# Shaping a nanobody against a LEA-2 domain protein

The target is a late embryogenesis abundant protein with a LEA-2 subgroup domain, from a Chitinophagaceae bacterium.

Target sequence: MKSWIGPTLLVVLLSSCKTKSLEYLSFENFKVAKLGFPQSTISLNVVCYNPNKFGLNLTNLESDVFINKEYLGKAILDSTIIVPRKDTFLIPVKMDVKMGGTMNTILQLMGNGADSTTLLIKFEGKARLKKSGMNLSYPIQYEEMKVLKF

Starting nanobody, numbered sequentially rather than by an antibody scheme: QVQLVESGGGVVQTGDSLMLSCTVSGHVSDYSILGWFRQTPRKQREFVAAIFYSSGDAIYGNSVKGRFTVSRDNAKNMVYLRMNSLKPEDTAVYFCAVILNDFFVNSDPTITTYWGQGTQVTVSS

Co-folded model of the target and the binder:
Amino acid sequence: MKSWIGPTLLVVLLSSCKTKSLEYLSFENFKVAKLGFPQSTISLNVVCYNPNKFGLNLTNLESDVFINKEYLGKAILDSTIIVPRKDTFLIPVKMDVKMGGTMNTILQLMGNGADSTTLLIKFEGKARLKKSGMNLSYPIQYEEMKVLKF
Amino acid sequence: QVQLVESGGGVVQTGDSLMLSCTVSGHVSDYSILGWFRQTPRKQREFVAAIFYSSGDAIYGNSVKGRFTVSRDNAKNMVYLRMNSLKPEDTAVYFCAVILNDFFVNSDPTITTYWGQGTQVTVSS
Repeated sequence: MKSWIGPTLLVVLLSSCKTKSLEYLSFENFKVAKLGFPQSTISLNVVCYNPNKFGLNLTNLESDVFINKEYLGKAILDSTIIVPRKDTFLIPVKMDVKMGGTMNTILQLMGNGADSTTLLIKFEGKARLKKSGMNLSYPIQYEEMKVLKF
Repeated sequence: QVQLVESGGGVVQTGDSLMLSCTVSGHVSDYSILGWFRQTPRKQREFVAAIFYSSGDAIYGNSVKGRFTVSRDNAKNMVYLRMNSLKPEDTAVYFCAVILNDFFVNSDPTITTYWGQGTQVTVSS
């Protein structure tokens, strides 16, 4: 009797590698790069944190953008962003937006002597990441209230 | 730093046309919006029309869309409002404005507006 071999290396185990979601922190450097009608160009940097013990590459991002339920346009990032392990990183976003209804409302409020207005900014889309040769896709679903002061 | 002077107001009849002019003095950036607003004694100031300094694109308030046309001549630093098919409810003091959005802080956007003195438009029945 002698087949008591444990599959030693099959132990391989095996740690399960859990991927934690990237965390939104803030955005910065919001700019209106070109103010026009029907389209304006805006840009900003999204500040995120990678809580994982491993790095990632953000290879693509597409997101629909809304302000106060008006569809403004689609943000696209086609370049690879290196996402370091356990660190913050920036996602530069530039997009053309259509703000006809929202701009009309803003101008009316300003004319009426309002001190400020609140904008509900919504993002819906997907991000694509690469980890060690594997492709990952994450949904983007985010809302933030911003105050525009006159 | 920006000064505006409106002209062209007056008394007209229902259905008439009128053109307002605004001379803009001082610095106007590529991001500026040139606007027309109006006010009656009993109401808040109302947005009428705006034109983007750089692109020349225009936006109109709902009550004047199809009747009014905003235009500009950047070389002469002028903005215009042509008002057609005038109605008694168009009677107001009309103000020219320059709207600047050159000031950005990361997450705290601000708009700065310079106003003219206004010109009276009166539309008789």

Nothing here is measured: all structures and binding effects are computational predictions.

## CDR2 and the CDR3 backbone pairing

Q: Binder Ala58 grazes target Phe37, while binder Pro109 rests on target Leu148 and shares a backbone hydrogen bond with Lys149. Do A58P and P109N make the binder less sticky?

A: No, it is predicted to be about equally sticky, so the starting design remains the parent. Asn109 keeps the backbone bond, and binder Phe103 takes over the contact with Leu148, which may compensate.

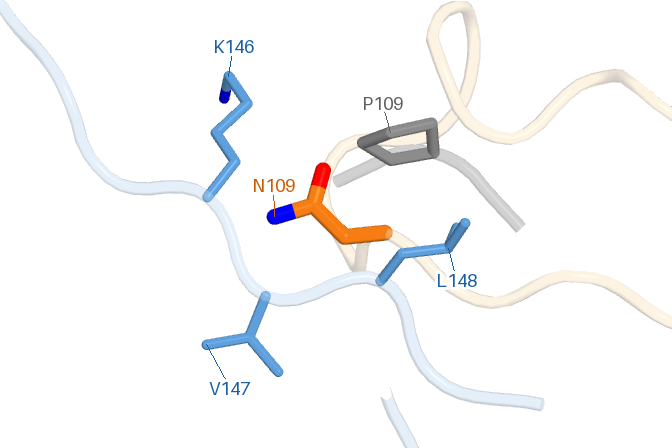
P109N beside target Lys146, Val147 and Leu148, with the old side chain gray, the new one orange and target residues blue. The close-ups each come from a single predicted structure, whose polar contacts are dashed; the discussion ignores those that don't recur across predictions.

Q: S55T changes a serine skimming target Gly36 and Phe37, and P109D replaces the proline on target Leu148. Which bin fits: stronger binder, weaker binder or no change?

A: Essentially no predicted change, and the parent stays. Thr55 meets target Leu35 and Asp109 forms a salt bridge with target Lys146, gains perhaps offset by losing binder Phe47's backbone hydrogen bond to target Gln108.

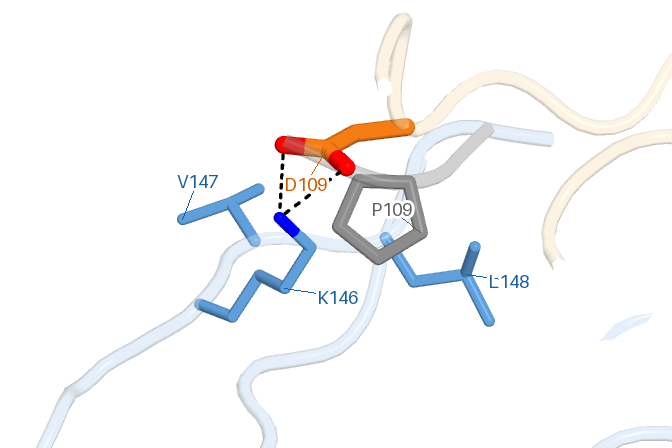
P109D near target Lys146, Val147 and Leu148, with the parent overlaid on the new pose.

Q: Binder Asp57 lies against target Phe37, which Ala58 grazes, and binder Ser107 brushes target Lys146. Would a D57E, A58F and S107Y variant bind better or worse than the parent?

A: Worse, by prediction. No reliable bound structure emerges, so contacts cannot explain the decline.

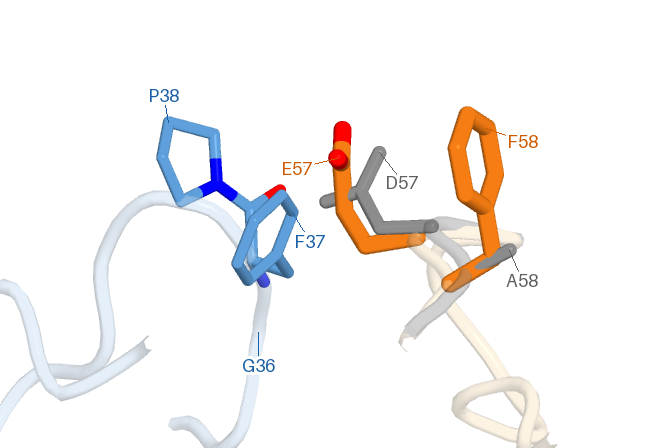
D57E and A58F overlaid on the parent's pose, near target Gly36, Phe37 and Pro38.

Q: F52I replaces a ring covering target Leu35, Gly36 and Phe37, and P109D again replaces the proline on target Leu148. Does the binder become less sticky?

A: No, it is predicted to be stickier, and this variant becomes the parent. Ile52 covers the same loop, while Asp109 keeps the backbone bond and adds the salt bridge to target Lys146. Since P109D brings no gain alongside S55T, a better fit for isoleucine is plausible, though neither substitution is tested alone.

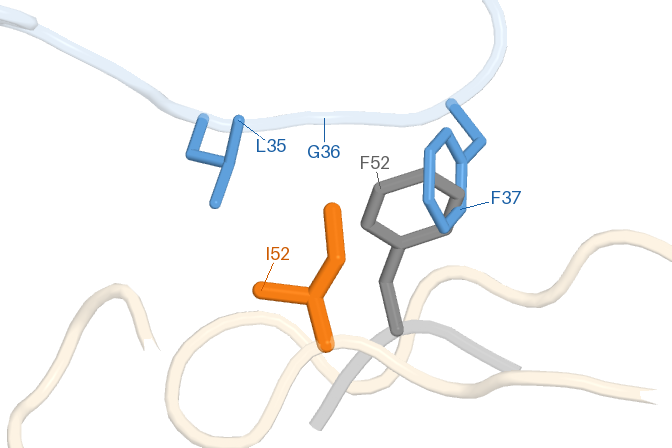
F52I beside target Leu35, Gly36 and Phe37.

## Around the target's Leu35 to Phe37 loop

Q: Binder Asp57 now touches target Gly36 and Phe37, hydrogen bonding to the latter's backbone, and binder Ile59 contacts target Phe37, Gly100 and Asn104. Do D57W and I59N give a stronger binder, a weaker one or no change?

A: A far weaker one, the prediction says. The variant cannot be placed with confidence. One guess is that tryptophan crowds the loop while asparagine removes useful hydrophobic surface.

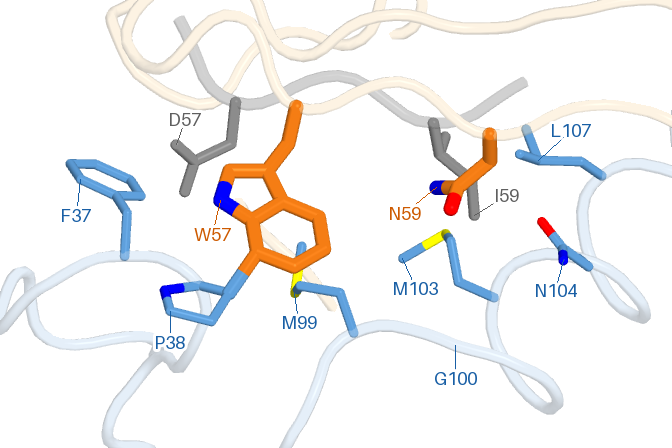
I59N and D57W with target residues including Phe37, Gly100 and Asn104.

Q: Binder Ile52 and Asp57 hold this loop, and binder Ile99 leans on target Met110. Would I52S, D57T and I99L bind better or worse than the parent?

A: Worse, as modelled. Leu99 still reaches Met110, but Ser52 and Thr57 retain only target Phe37. The binder shifts and loses hydrogen bonds to target Val32, Asn104 and Gln108, suggesting that the loop contacts help position the whole nanobody.

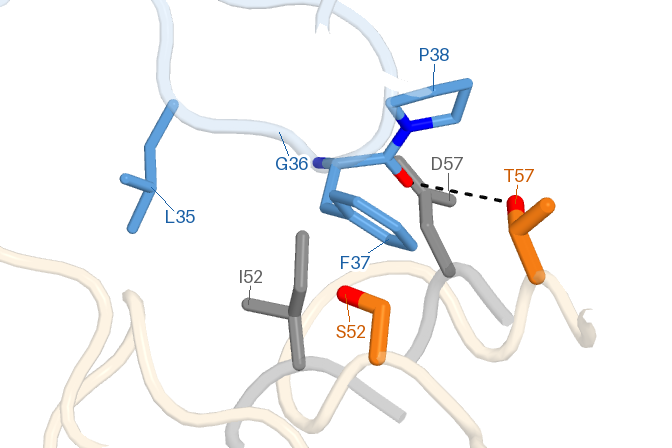
D57T and I52S beside target Leu35 through Pro38.

Q: I52V and D57Y change the same two residues on the loop. Is this variant less sticky?

A: Yes, it is predicted to be less sticky. Val52 reaches only target Leu35, and Tyr57 touches target Phe37 without the hydrogen bond. Bonds to target Asn104 and Gln108 disappear again, so a looser grip on the loop may carry over to the helix.

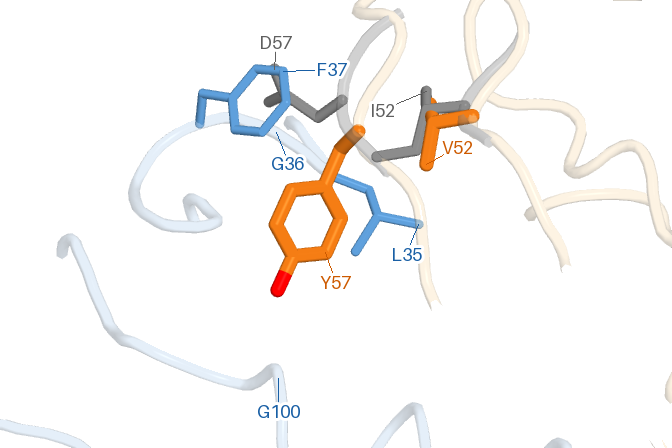
D57Y and I52V near target Leu35, Gly36, Phe37 and Gly100.

## The target's helix and C-terminal strand

Q: Binder Tyr31 touches target Val32 and Leu35 and hydrogen bonds to Val32's backbone. Binder Ile99 meets target Met110, and Asp109 holds target Lys146 and Lys149. Where do Y31F, I99W and D109S belong: stronger, weaker or unchanged?

A: Weaker, by prediction. Trp99 adds target Leu107, but Phe31 keeps only its packing against Val32, and Ser109 loses both the salt bridge and the backbone bond. These losses may outweigh the added hydrophobic contact.

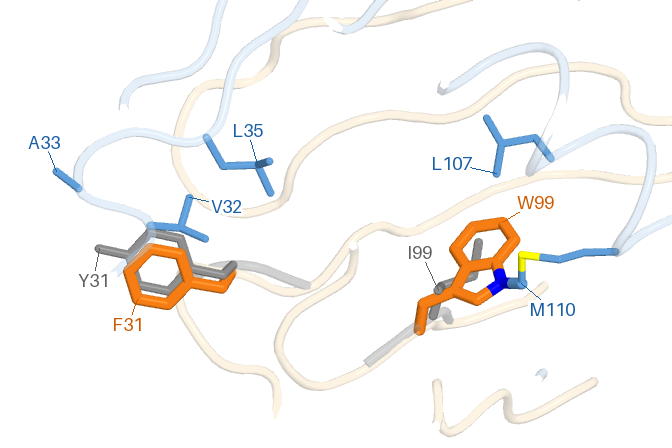
Y31F and I99W with target Val32, Ala33, Leu35, Leu107 and Met110.

Q: Binder Ala50 grazes target Phe37 and Leu107, Ser107 has no steady partner, and Thr110 brushes target Lys149. Would A50S, S107P and T110G bind better or worse than the parent?

A: Far worse, as computed. The new residues make only glancing contacts, and binder Asp109 loses its bonds to target Lys146 and Lys149. A rigid proline and a flexible glycine on either side of it may reshape CDR3.

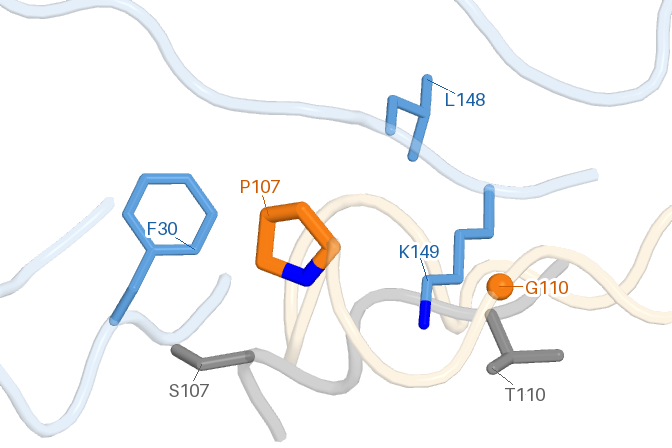
S107P and T110G near target Phe30, Leu148 and Lys149, with the parent overlaid on the new pose.

Q: Binder Phe104 skims target Phe30 and Val32. Does F104L make the binder less sticky?

A: No, predicted stickiness is about equal, and the parent stays. Leu104 brushes target Val32 and Leu35, apparently trading one light hydrophobic contact for another.

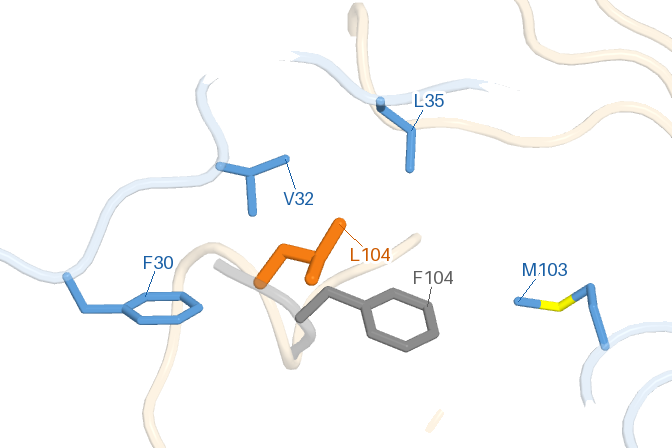
F104L among target Phe30, Val32, Leu35 and Met103.

Q: Binder Ile111 nestles against target Leu148 and Phe150 and pairs its backbone with Lys149. Is I111R stronger, weaker or unchanged?

A: Weaker in predicted binding. Arg111 finds no stable contact, and binder Asp109 loses its salt bridge. A long, charged side chain probably suits this oily patch poorly.

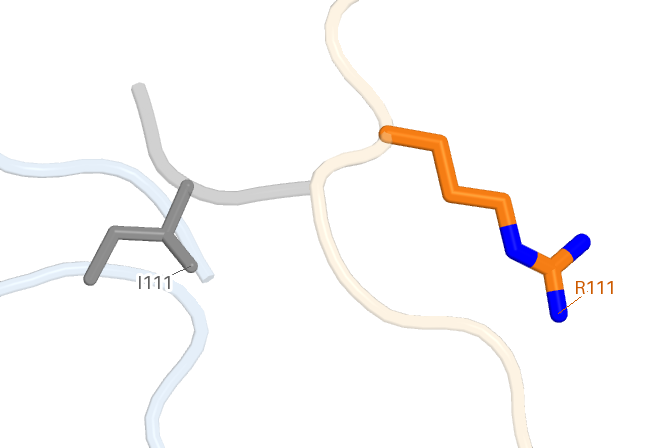
I111R with the parent overlaid on the new pose and no target residue close enough to draw.

Q: Binder Ser55 and Ala58 graze the target's Leu35 to Phe37 loop, and Ile99 rests on target Met110. Would S55Y, A58P and I99R bind better or worse than the parent?

A: Far worse, by prediction, with no trustworthy bound arrangement. Burying a charge beside Met110 could be costly, but the three effects cannot be separated.

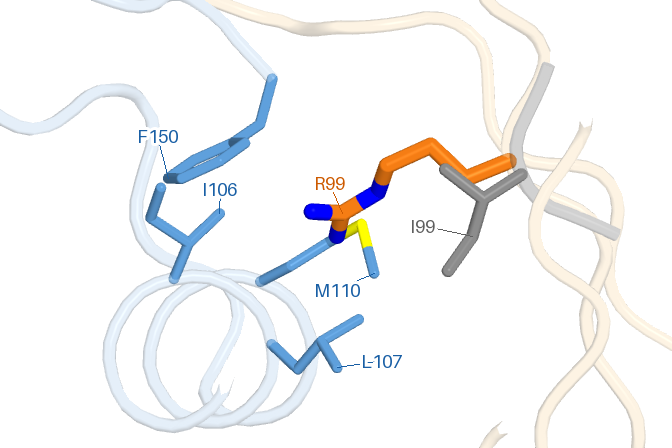
I99R overlaid on the parent's pose, near target Ile106, Leu107, Met110 and Phe150.

Q: I111V shortens the side chain against target Leu148 and Phe150. Does the binder lose stickiness?

A: No, it is modelled as about equally sticky, and the parent keeps Ile111. Val111 preserves those contacts and the backbone bond, and also reaches target Met110. Set beside arginine, this suggests that hydrophobic character matters more than exact size.

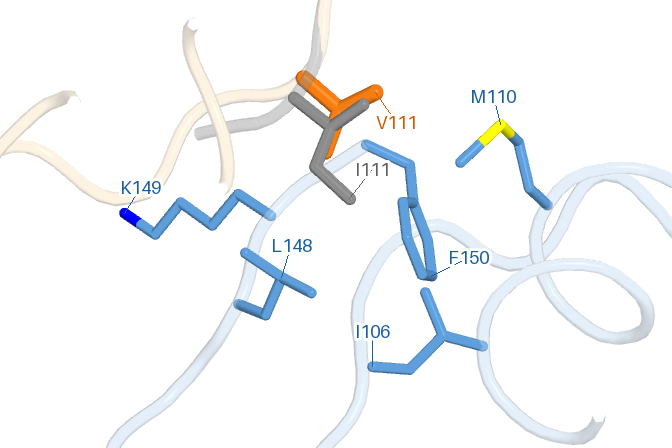
I111V among target Ile106, Met110, Leu148, Lys149 and Phe150.

## The Val32 and Leu35 patch and the interface rim

Q: Binder Ala58, Asn101 and Phe104 lightly touch target Phe37, Leu35 and the Phe30/Val32 pair, respectively. Which bin takes A58P, N101L and F104L: stronger, weaker or no change?

A: Stronger, as predicted, making this the new parent. Leu101 settles against Leu35 and Leu104 against Val32, while Pro58 remains peripheral. Matching leucines to a hydrophobic patch is a plausible reason. F104L alone is neutral, so the gain seems to need at least one of its companions.

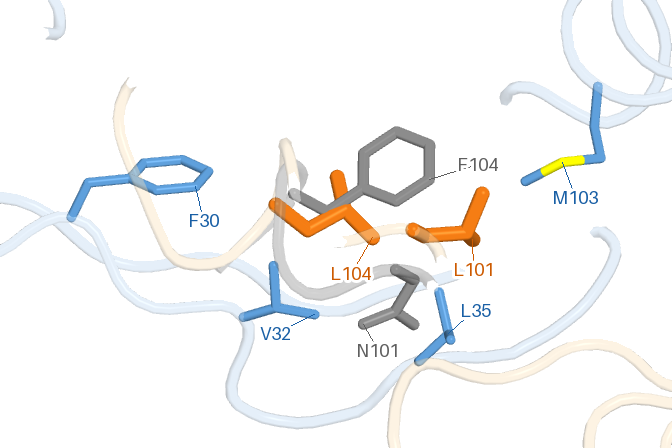
F104L and N101L with target Phe30, Val32, Leu35 and Met103.

Q: Binder Thr112 has no lasting target contact. Would T112I bind better or worse than the parent?

A: Neither: predicted binding is about the same, and the parent stays. Ile112 also finds no partner. Binder Leu101's packing and Asp109's salt bridge lapse, perhaps balanced by closer contact with target Lys149.

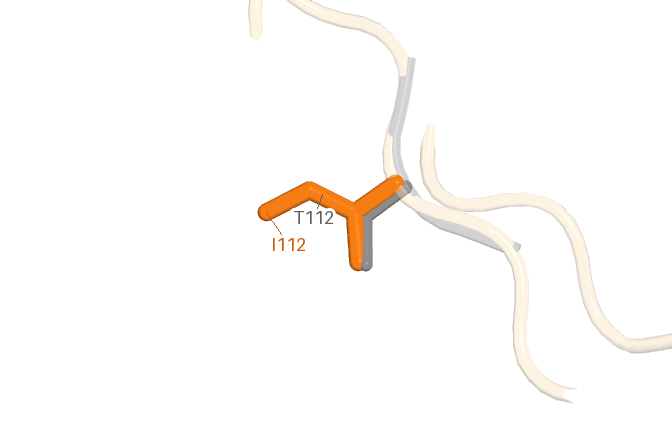
T112I, with no target residue near enough to draw.

Q: Binder Ser55 skims target Leu35 and Gly36, while Ser107 lacks a steady contact. Do S55M and S107M make the binder less sticky?

A: Yes, less sticky in the prediction. Met107 reaches target Phe27 and Met55 covers target Gly36 and Phe37, but binder Ile52 loses those same loop residues. Met55 may be displacing a better-fitting neighbor.

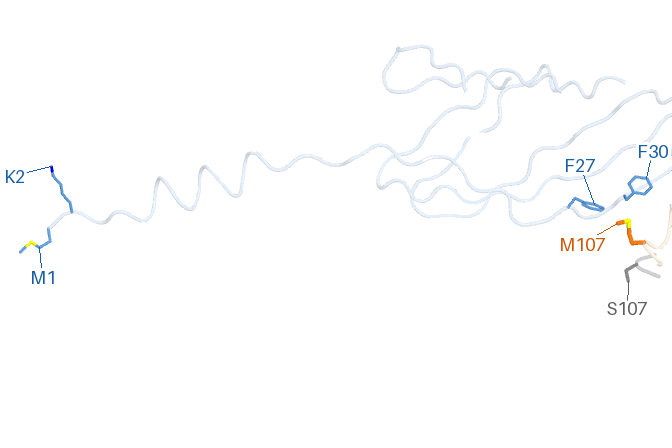
S107M near target Met1, Lys2, Phe27 and Phe30.

Q: Binder Tyr31 lies against target Val32 and hydrogen bonds to its backbone. Does Y31L count as stronger, weaker or no change?

A: Stronger in predicted binding, and it is carried forward. Leu31 gives up the hydrogen bond but contacts both target Val32 and Leu35, and binder Ser55 gains a bond to Leu35's backbone. Leucine likely fits this patch better, and the gain comes despite losing the salt bridge to target Lys146.

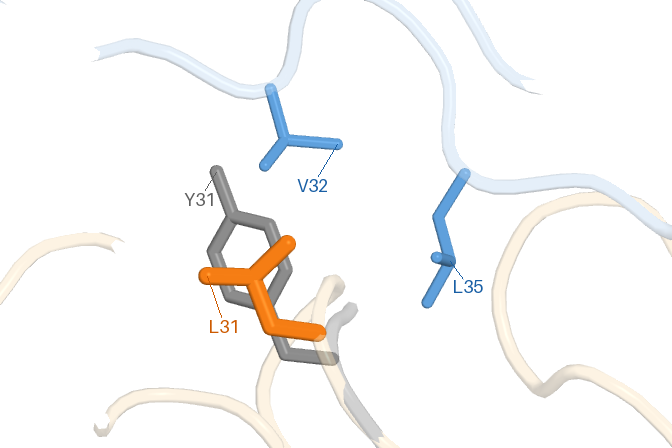
Y31L beside target Val32 and Leu35.

## What this target wants from a binder

The best design carries Y31L, F52I, A58P, N101L, F104L and P109D. It is predicted to bind far better than the start, with moderate confidence in the modelled interface.

Final sequence: QVQLVESGGGVVQTGDSLMLSCTVSGHVSDLSILGWFRQTPRKQREFVAAIIYSSGDPIYGNSVKGRFTVSRDNAKNMVYLRMNSLKPEDTAVYFCAVILLDFLVNSDDTITTYWGQGTQVTVSS

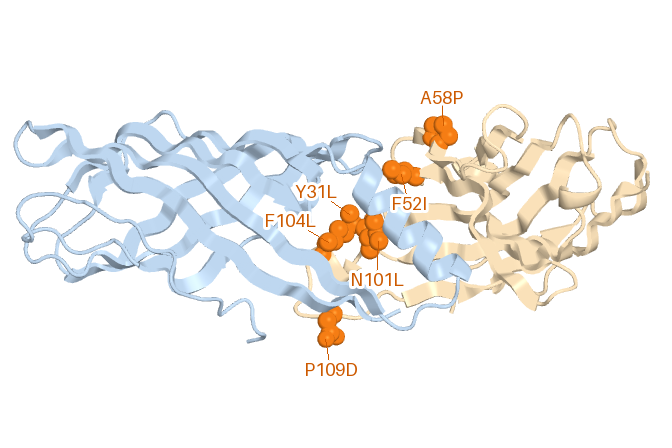
The final complex, with the target pale blue, the binder pale orange and side chains that differ from the start as orange spheres.

The predictions favor medium-sized aliphatic side chains around target Val32 and Leu35. Leucine at binder position 31 has the clearest support, while Ile52, Leu101 and Leu104 arrive in combinations. At target Phe37, they favor keeping binder Asp57 for its hydrogen bond and Ile59 for hydrophobic packing.

Binder Phe37, Phe47 and Ile99 cover the target helix around Leu107 and Met110. Along the target's C-terminal strand, the favored designs pair the backbones of binder positions 109 and 111 with target Lys149 and keep isoleucine or valine at 111. The salt bridge to target Lys146 appears dispensable.

The predictions disfavor arginine at binder position 111. Less certainly, because they come in combinations, they also argue against replacing Asp57, shrinking Ile52, placing bulky residues at 55, putting arginine or tryptophan at 99, and flanking 109 with proline and glycine.